The target was an S-protein homolog from the plant subfamily Asteroideae, possibly a single domain of the full protein. Its site consisted mainly of loops bearing hydrophobic and basic side chains, bordered by strands and a nonpolar helical stretch near the N-terminus.

Target sequence: MGKLLSLLVITLNLFYTNGLVANKDVTPLCFMSSYIIHIKSNVNNLMLHCQSKDDDLGPVTRNAGEEFDIRFCINVWRTTLFYCHFNWQSKHQMFDVFALKKKKVPEYCYARSFGKLDCYWWVKDDGFYVPLSNEHTPNNWVKRYDWE

The starting design was a 93-residue minibinder: MKFELTPEEEAVLARFLRLARELAERLPDPERRDFVLDLIDDFDGDVILAYDIFGILMYFQVEDPPEGAEEAIREFMRVYARIAREWERKFEQ

The predicted pose of the binder on its target:
Amino acid sequence: MGKLLSLLVITLNLFYTNGLVANKDVTPLCFMSSYIIHIKSNVNNLMLHCQSKDDDLGPVTRNAGEEFDIRFCINVWRTTLFYCHFNWQSKHQMFDVFALKKKKVPEYCYARSFGKLDCYWWVKDDGFYVPLSNEHTPNNWVKRYDWE
Amino acid sequence: MKFELTPEEEAVLARFLRLARELAERLPDPERRDFVLDLIDDFDGDVILAYDIFGILMYFQVEDPPEGAEEAIREFMRVYARIAREWERKFEQ
């Protein structure tokens, strides 16, 4: 028994001795990759309500320039999914802000440091945008959904 | 994932996934074993998937790692660290 938890022990020691501990980020400790979903608003009085199978994050309101962040570890079965309802003026929309498609990391997610990724959505008056690349310039966004 | 690996780095990943397969085959629960083996079989160079496969094996508490496991893990950590630093540099500029 005790002499062979060593896969975990080996890995923890290697993280520590090689300086791979994330010392500047406040991401949760995970066995798996961890994510921050950044939902940035370009409109005032945006209401969003995000949830997963296990977590209901409750309704929140954001104004232009503000952001709502969802921080999580993917589950061991890699089935973690977050979806959000959006309401603004008389418009609405609902979609998955995070899901592993064909067991791959979504194209709107980018590695920030060891095992940690950032995923980006930008909510504008004409729809919902994701980045085309890891650069955050204004011209590097593409509309993925319209308002309904 | 969205970055290129050198041939040396691809070899490191290949060695790491061979370790992951050996560890998965030691899992007593066939459902867990098959799940991990399927992820390994689906691997097509996505470093994040490789990272998660190893995390799954740690969570399933695989014991008695083979000789060379520490070195394979260390080599993989170096590859991942290089990639993460490249992404971090781009965002800071």

Helix 3 of the binder lay across target F31, M32, S33, V76 and R78. Helix 2 met target W77 and K103, while helix 4 ran from the target's N-terminal stretch past F114 to Y110. All structures and outcomes were computed rather than measured, with the effect of each mutation inferred from a predicted complex. Each candidate was made from, and compared with, the best design so far, termed the parent.

For F35L, the prediction was that binding went down. On binder helix 2, leucine still rested against target W77, as phenylalanine had. Contacts appeared elsewhere, but the salt bridge from binder D42 to target K103 was lost. An aromatic ring may suit the broad face of tryptophan better than a branched aliphatic group does.

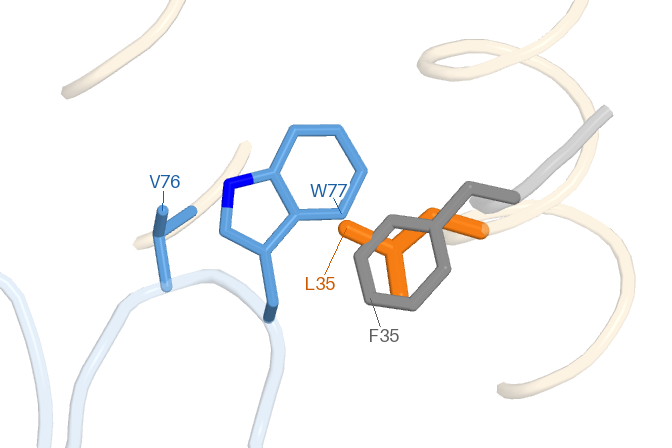
F35L is shown beside target V76 and W77, with the old side chain in gray, the new one in orange and target residues in blue. Each close-up shows one of several predicted models, with close polar atoms joined by dashes; the discussion ignores those that don't recur across predictions.

When K90H was introduced, binding was predicted to stay about the same, and the parent was retained. The lysine, on binder helix 4, had only grazed target N134, and histidine made no lasting contact, suggesting that the position contributed little.

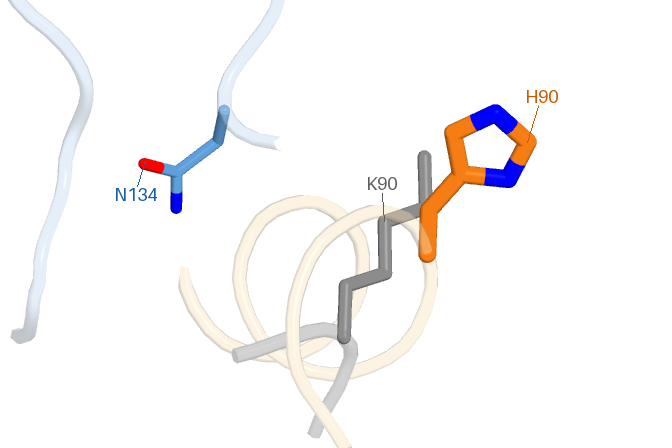
K90H is shown with target N134.

Candidate D52E was modelled as a weaker binder. The aspartate on helix 3 had lain against target M32 and R78, formed a salt bridge with R78, and hydrogen-bonded to both the side chain and backbone of S33. Glutamate kept the salt bridge and reached target Y35, but lost the S33 backbone bond and the packing against R78. Charge alone therefore seemed insufficient, and the shorter acid probably fitted better.

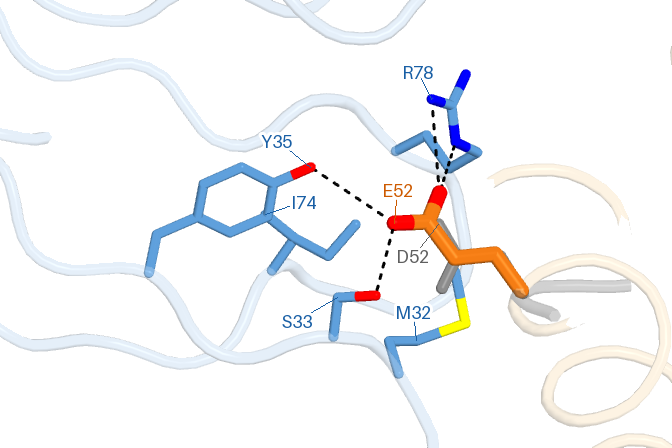
D52E is shown among target M32, S33, Y35 and R78.

For I48V+I56T, predicted binding went up, and this candidate became the parent. Both mutations trimmed side chains on helix 3. Binder V48 preserved the contacts with target V105 and L117, while T56 kept target V76 but no longer touched M32. Less bulk may have let the helix sit more comfortably, although neither mutation was tested alone.

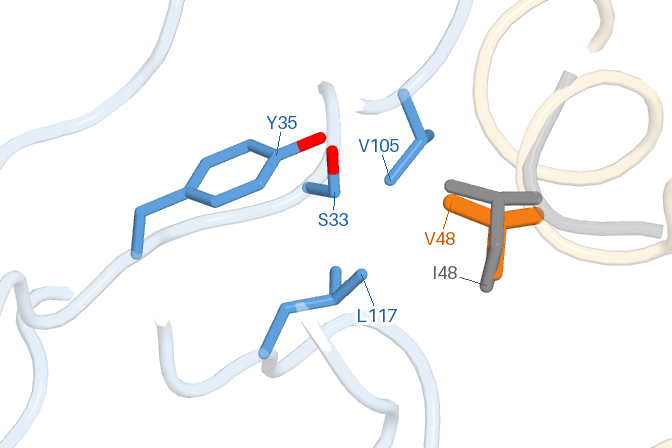
I48V is shown with target S33, Y35, V105 and L117.

With V47P+T56A introduced, binding was expected to improve, and both mutations were carried forward. Neither valine nor proline at binder position 47 made a persistent target contact, whereas A56 exchanged target V76 for M32. The salt bridge from binder D42 to target K103, absent in the parent, returned. Proline is often tolerated at the start of a helix and alanine favors helical structure, so either could have helped helix 3.

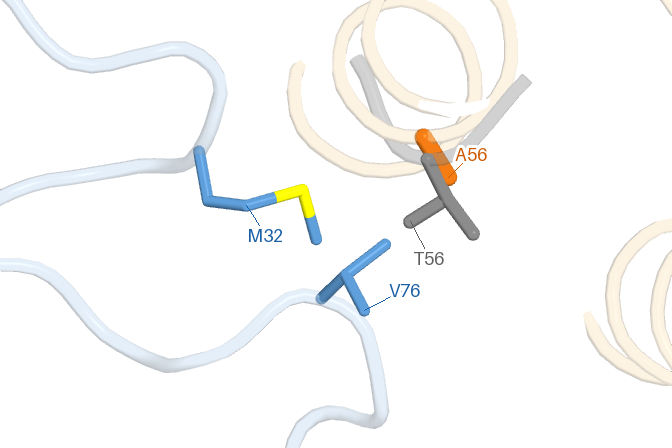
T56A is shown beside target M32 and V76.

Candidate L23N+D52N was predicted to be a severely compromised binder, and it could not be placed reliably on the target. In the parent, L23 on helix 1 had touched target L7, and D52 had bonded to target S33 and R78. Asparagine cannot form the salt bridge to R78, a plausible cause, but the loss of the nonpolar leucine may also have contributed.

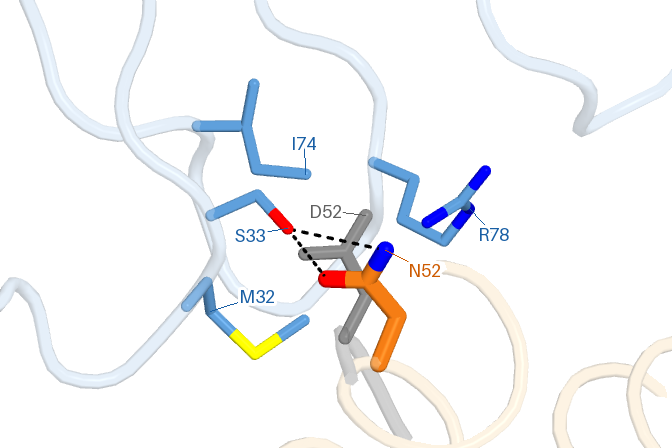
D52N is shown with target M32, S33, I74 and R78.

The computed result for A56V+W87V was a drop in binding. Binder V56 touched target V76 as well as M32, but binder F35 and F60 both lost contact with V76. On helix 4, W87 had lain against target Y110 and A111 and made a backbone hydrogen bond to N134, whereas valine only brushed A111 and N134. Crowding at position 56 and insufficient reach at 87 were both possible explanations.

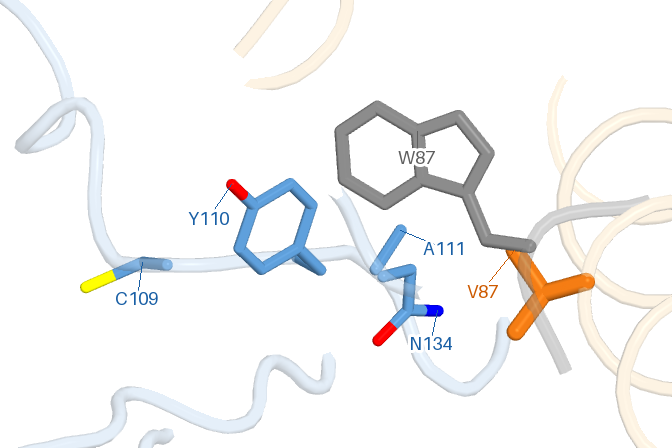
W87V is shown near target Y110, A111 and N134.

When F60Y was introduced, binding was predicted to weaken sharply. F60 on binder helix 3 had nestled against target V76 and W77. Tyrosine scarcely met either, and binder F35 also lost V76. Because the only addition was a hydroxyl, this hydrophobic cluster appeared to have little tolerance for extra length or polarity at position 60.

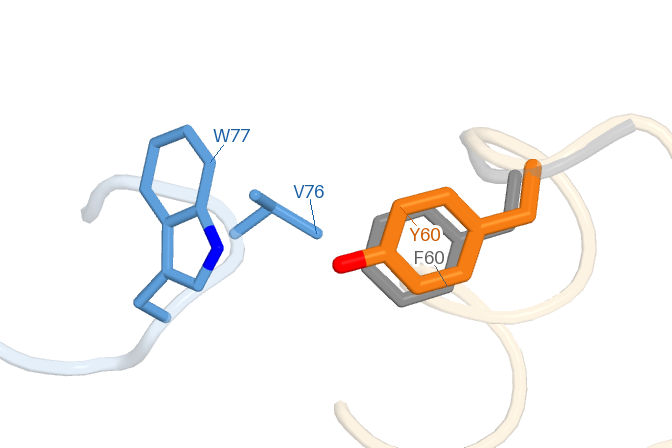
F60Y is shown beside target V76 and W77.

Candidate D52E+M77I behaved in the prediction as a much poorer binder. Glutamate again kept the salt bridge to target R78 but lost the bond to the S33 backbone. On binder helix 4, I77 retained target L14 and F15 and gained T11, while giving up L20 and F114. The binder also shifted, parting its Y51 from target S33. D52E had been unfavorable in an earlier parent and probably explained part of the decline.

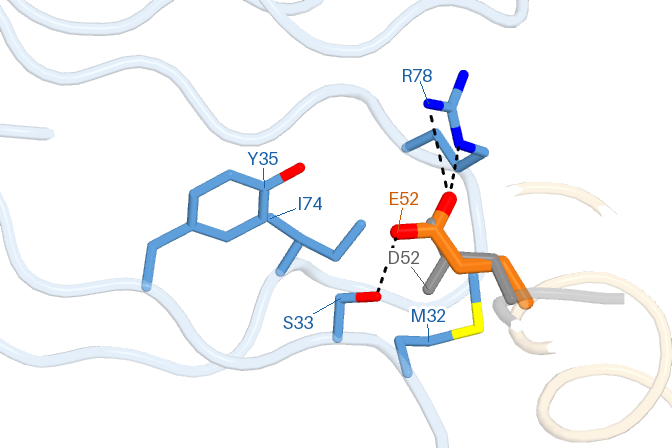
D52E is shown with target M32, S33, Y35 and R78.

For F35E+D44N, predicted binding fell steeply, and no dependable arrangement of the complex emerged. Binder F35 had covered target V76 and W77, and the binder's loop residue D44 had formed a salt bridge with target K104. The pair put a charge in place of a hydrophobic contact and neutralized a complementary acid, either of which could have been costly.

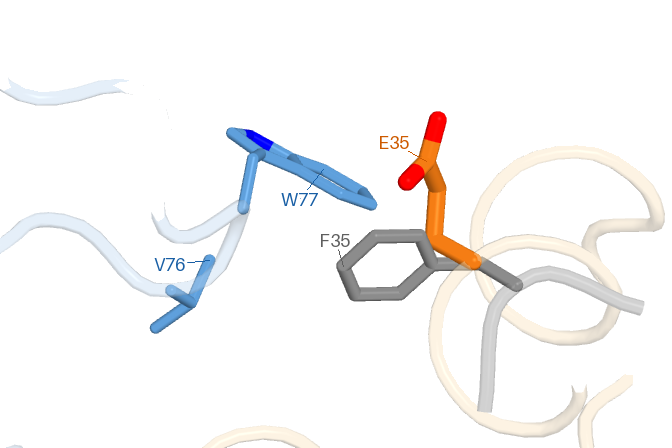
F35E is shown with target V76 and W77.

Introducing D44S+F60I was expected to weaken binding greatly, and the binder's placement was again uncertain. Serine removed the charge that had paired with target K104, and isoleucine replaced the ring that had met target V76 and W77. The sensitivity seen with F60Y pointed to position 60, but both candidates lacking D44 had fared badly, so the cause remained unresolved.

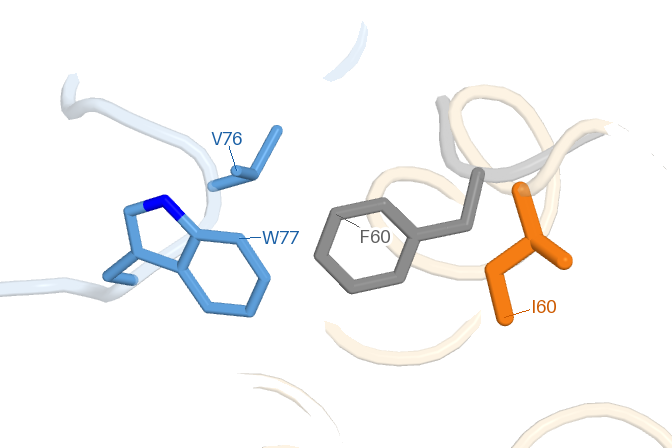
F60I is shown with target V76 and W77.

Candidate F35Y+M77F was modelled as roughly equivalent to the parent and was not adopted. Binder Y35 preserved the packing against target V76 and W77 and added hydrogen bonds to their backbone. Binder F77 kept target F15 and F114, trading L14 and L20 for T11. The result was consistent with a preference for an aromatic ring at binder position 35, although opposing effects of the mutations could have cancelled.

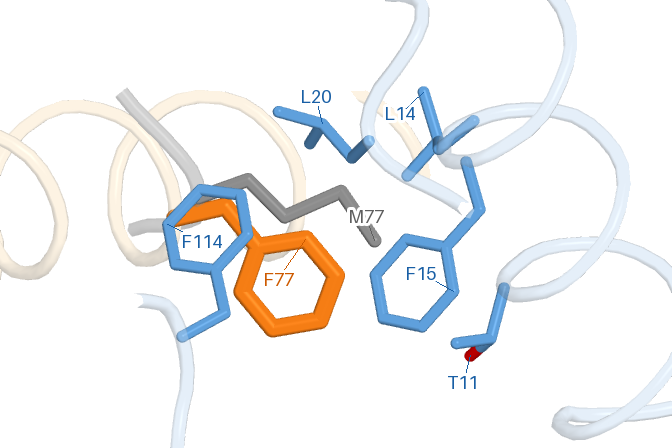
M77F is shown among target T11, L14, F15, L20 and F114.

For W87Q, predicted binding was essentially flat, and the parent stood. Glutamine gave up the tryptophan's contacts with target Y110, A111 and N134 and lay against R112 and S113 instead, while binder F3 picked up target A111. The large indole thus seemed dispensable when other contacts replaced its own.

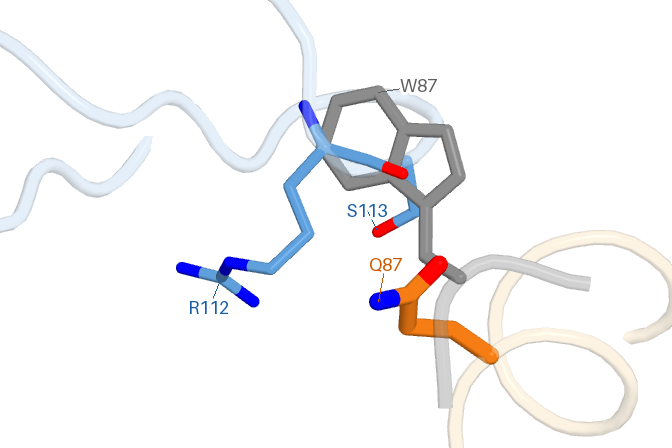
W87Q is shown with target R112 and S113, with the old binder laid onto the new pose.

When D52F+Q61F was introduced, binding was predicted to weaken drastically, leaving no trustworthy model of the complex. Binder Q61, on helix 3, had made no sustained target contact. Phenylalanine at position 52 could supply neither the hydrogen bonds to target S33 nor the salt bridge to R78. That loss was the likelier cause, given the other D52 variants, though an effect of Q61F was not excluded.

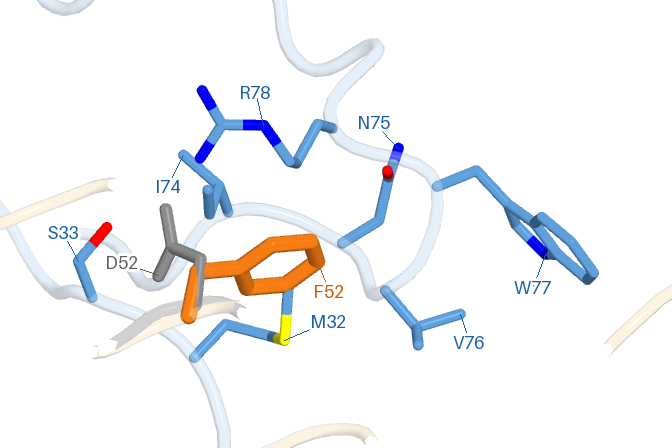
D52F is shown near target M32, S33 and I74 through R78, with the variant laid onto the earlier design's pose.

Candidate W87F was modelled as a greatly improved binder and became the parent. Phenylalanine left the tryptophan's partners, target Y110, A111 and N134, and settled against target F114. The binder shifted, bringing its A84 onto target F114, its R32 onto target W77 and its F35 onto target R78. Binder L23 and F54 lost contacts with the target's N-terminal stretch. A compact aromatic ring may pair with F114 better than tryptophan, glutamine or valine, although the gain could not be separated from the wider repositioning.

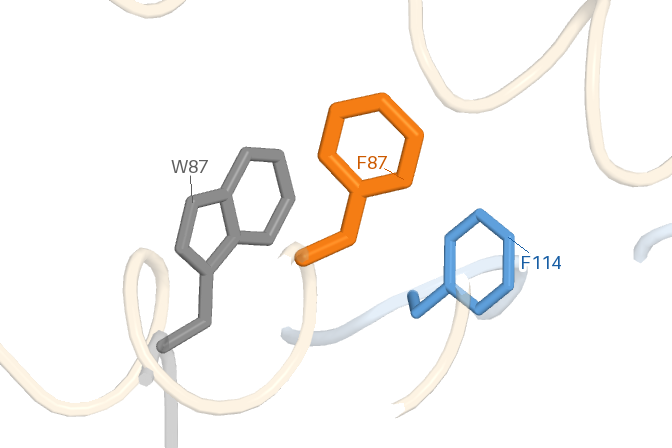
W87F is shown with target F114, with the old binder laid onto the new pose.

For P47T+A56I, computed binding was down by a large margin. Binder P47 had come to rest against target F114 in the parent, and threonine lost that contact. I56 reached target V76 in addition to M32, but the binder moved, separating its E31 and R32 from target W77 and its F35 from target V76. As with A56V, a larger residue may have displaced helix 2 from this loop, though removing the proline could have mattered as much.

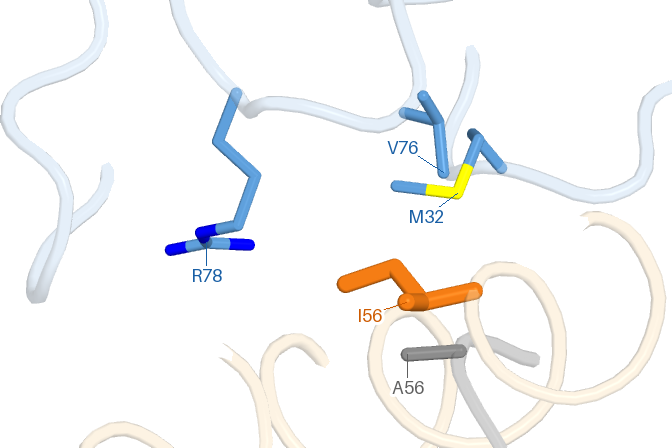
A56I is shown beside target M32, V76 and R78.

The best design overall carried V47P+I48V+I56A+W87F. It was predicted to bind far better than the starting design, and its interface was modelled with confidence.

Its sequence was: MKFELTPEEEAVLARFLRLARELAERLPDPERRDFVLDLIDDFDGDPVLAYDIFGALMYFQVEDPPEGAEEAIREFMRVYARIAREFERKFEQ

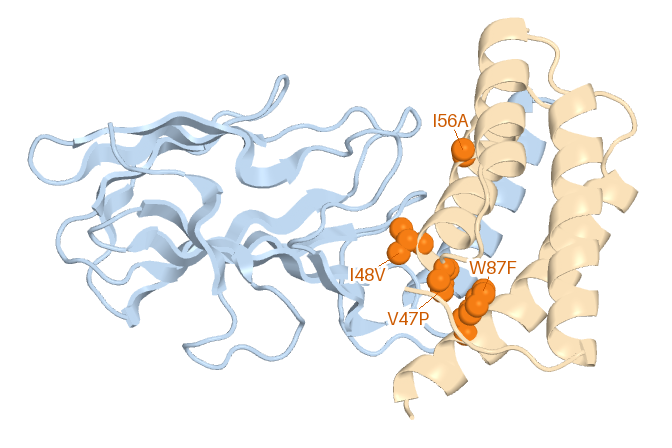
The whole final complex is shown with the target in pale blue, the binder in pale orange and the side chains that differ from the start as orange spheres.

Taken together, the predictions favored a short acidic anchor flanked by aromatic side chains. The anchor was binder D52, which engaged target S33 and R78, and every candidate that replaced it fared worse, even with glutamate. On one side, target V76 and W77 were best served by phenylalanine at binder position 60 and an aromatic ring at 35. On the other, phenylalanine was preferred at binder position 87, where it joined P47, Y51, Y80, A84 and F91 around target F114. Binder M58 and Y59 covered target F31, and binder D42 paired with target K103, but these positions were never varied.

The predictions also favored compact residues along helix 3, namely P47, V48 and A56, and retention of the acid at binder position 44, although this evidence came only from paired mutations. Several contacts with the target's N-terminal stretch appeared expendable. The binder changes to avoid were lengthening or neutralizing D52, adding a hydroxyl to F60, replacing the ring at 35 with an aliphatic or charged group and, less certainly, removing the ring at 60 or restoring bulk at 56.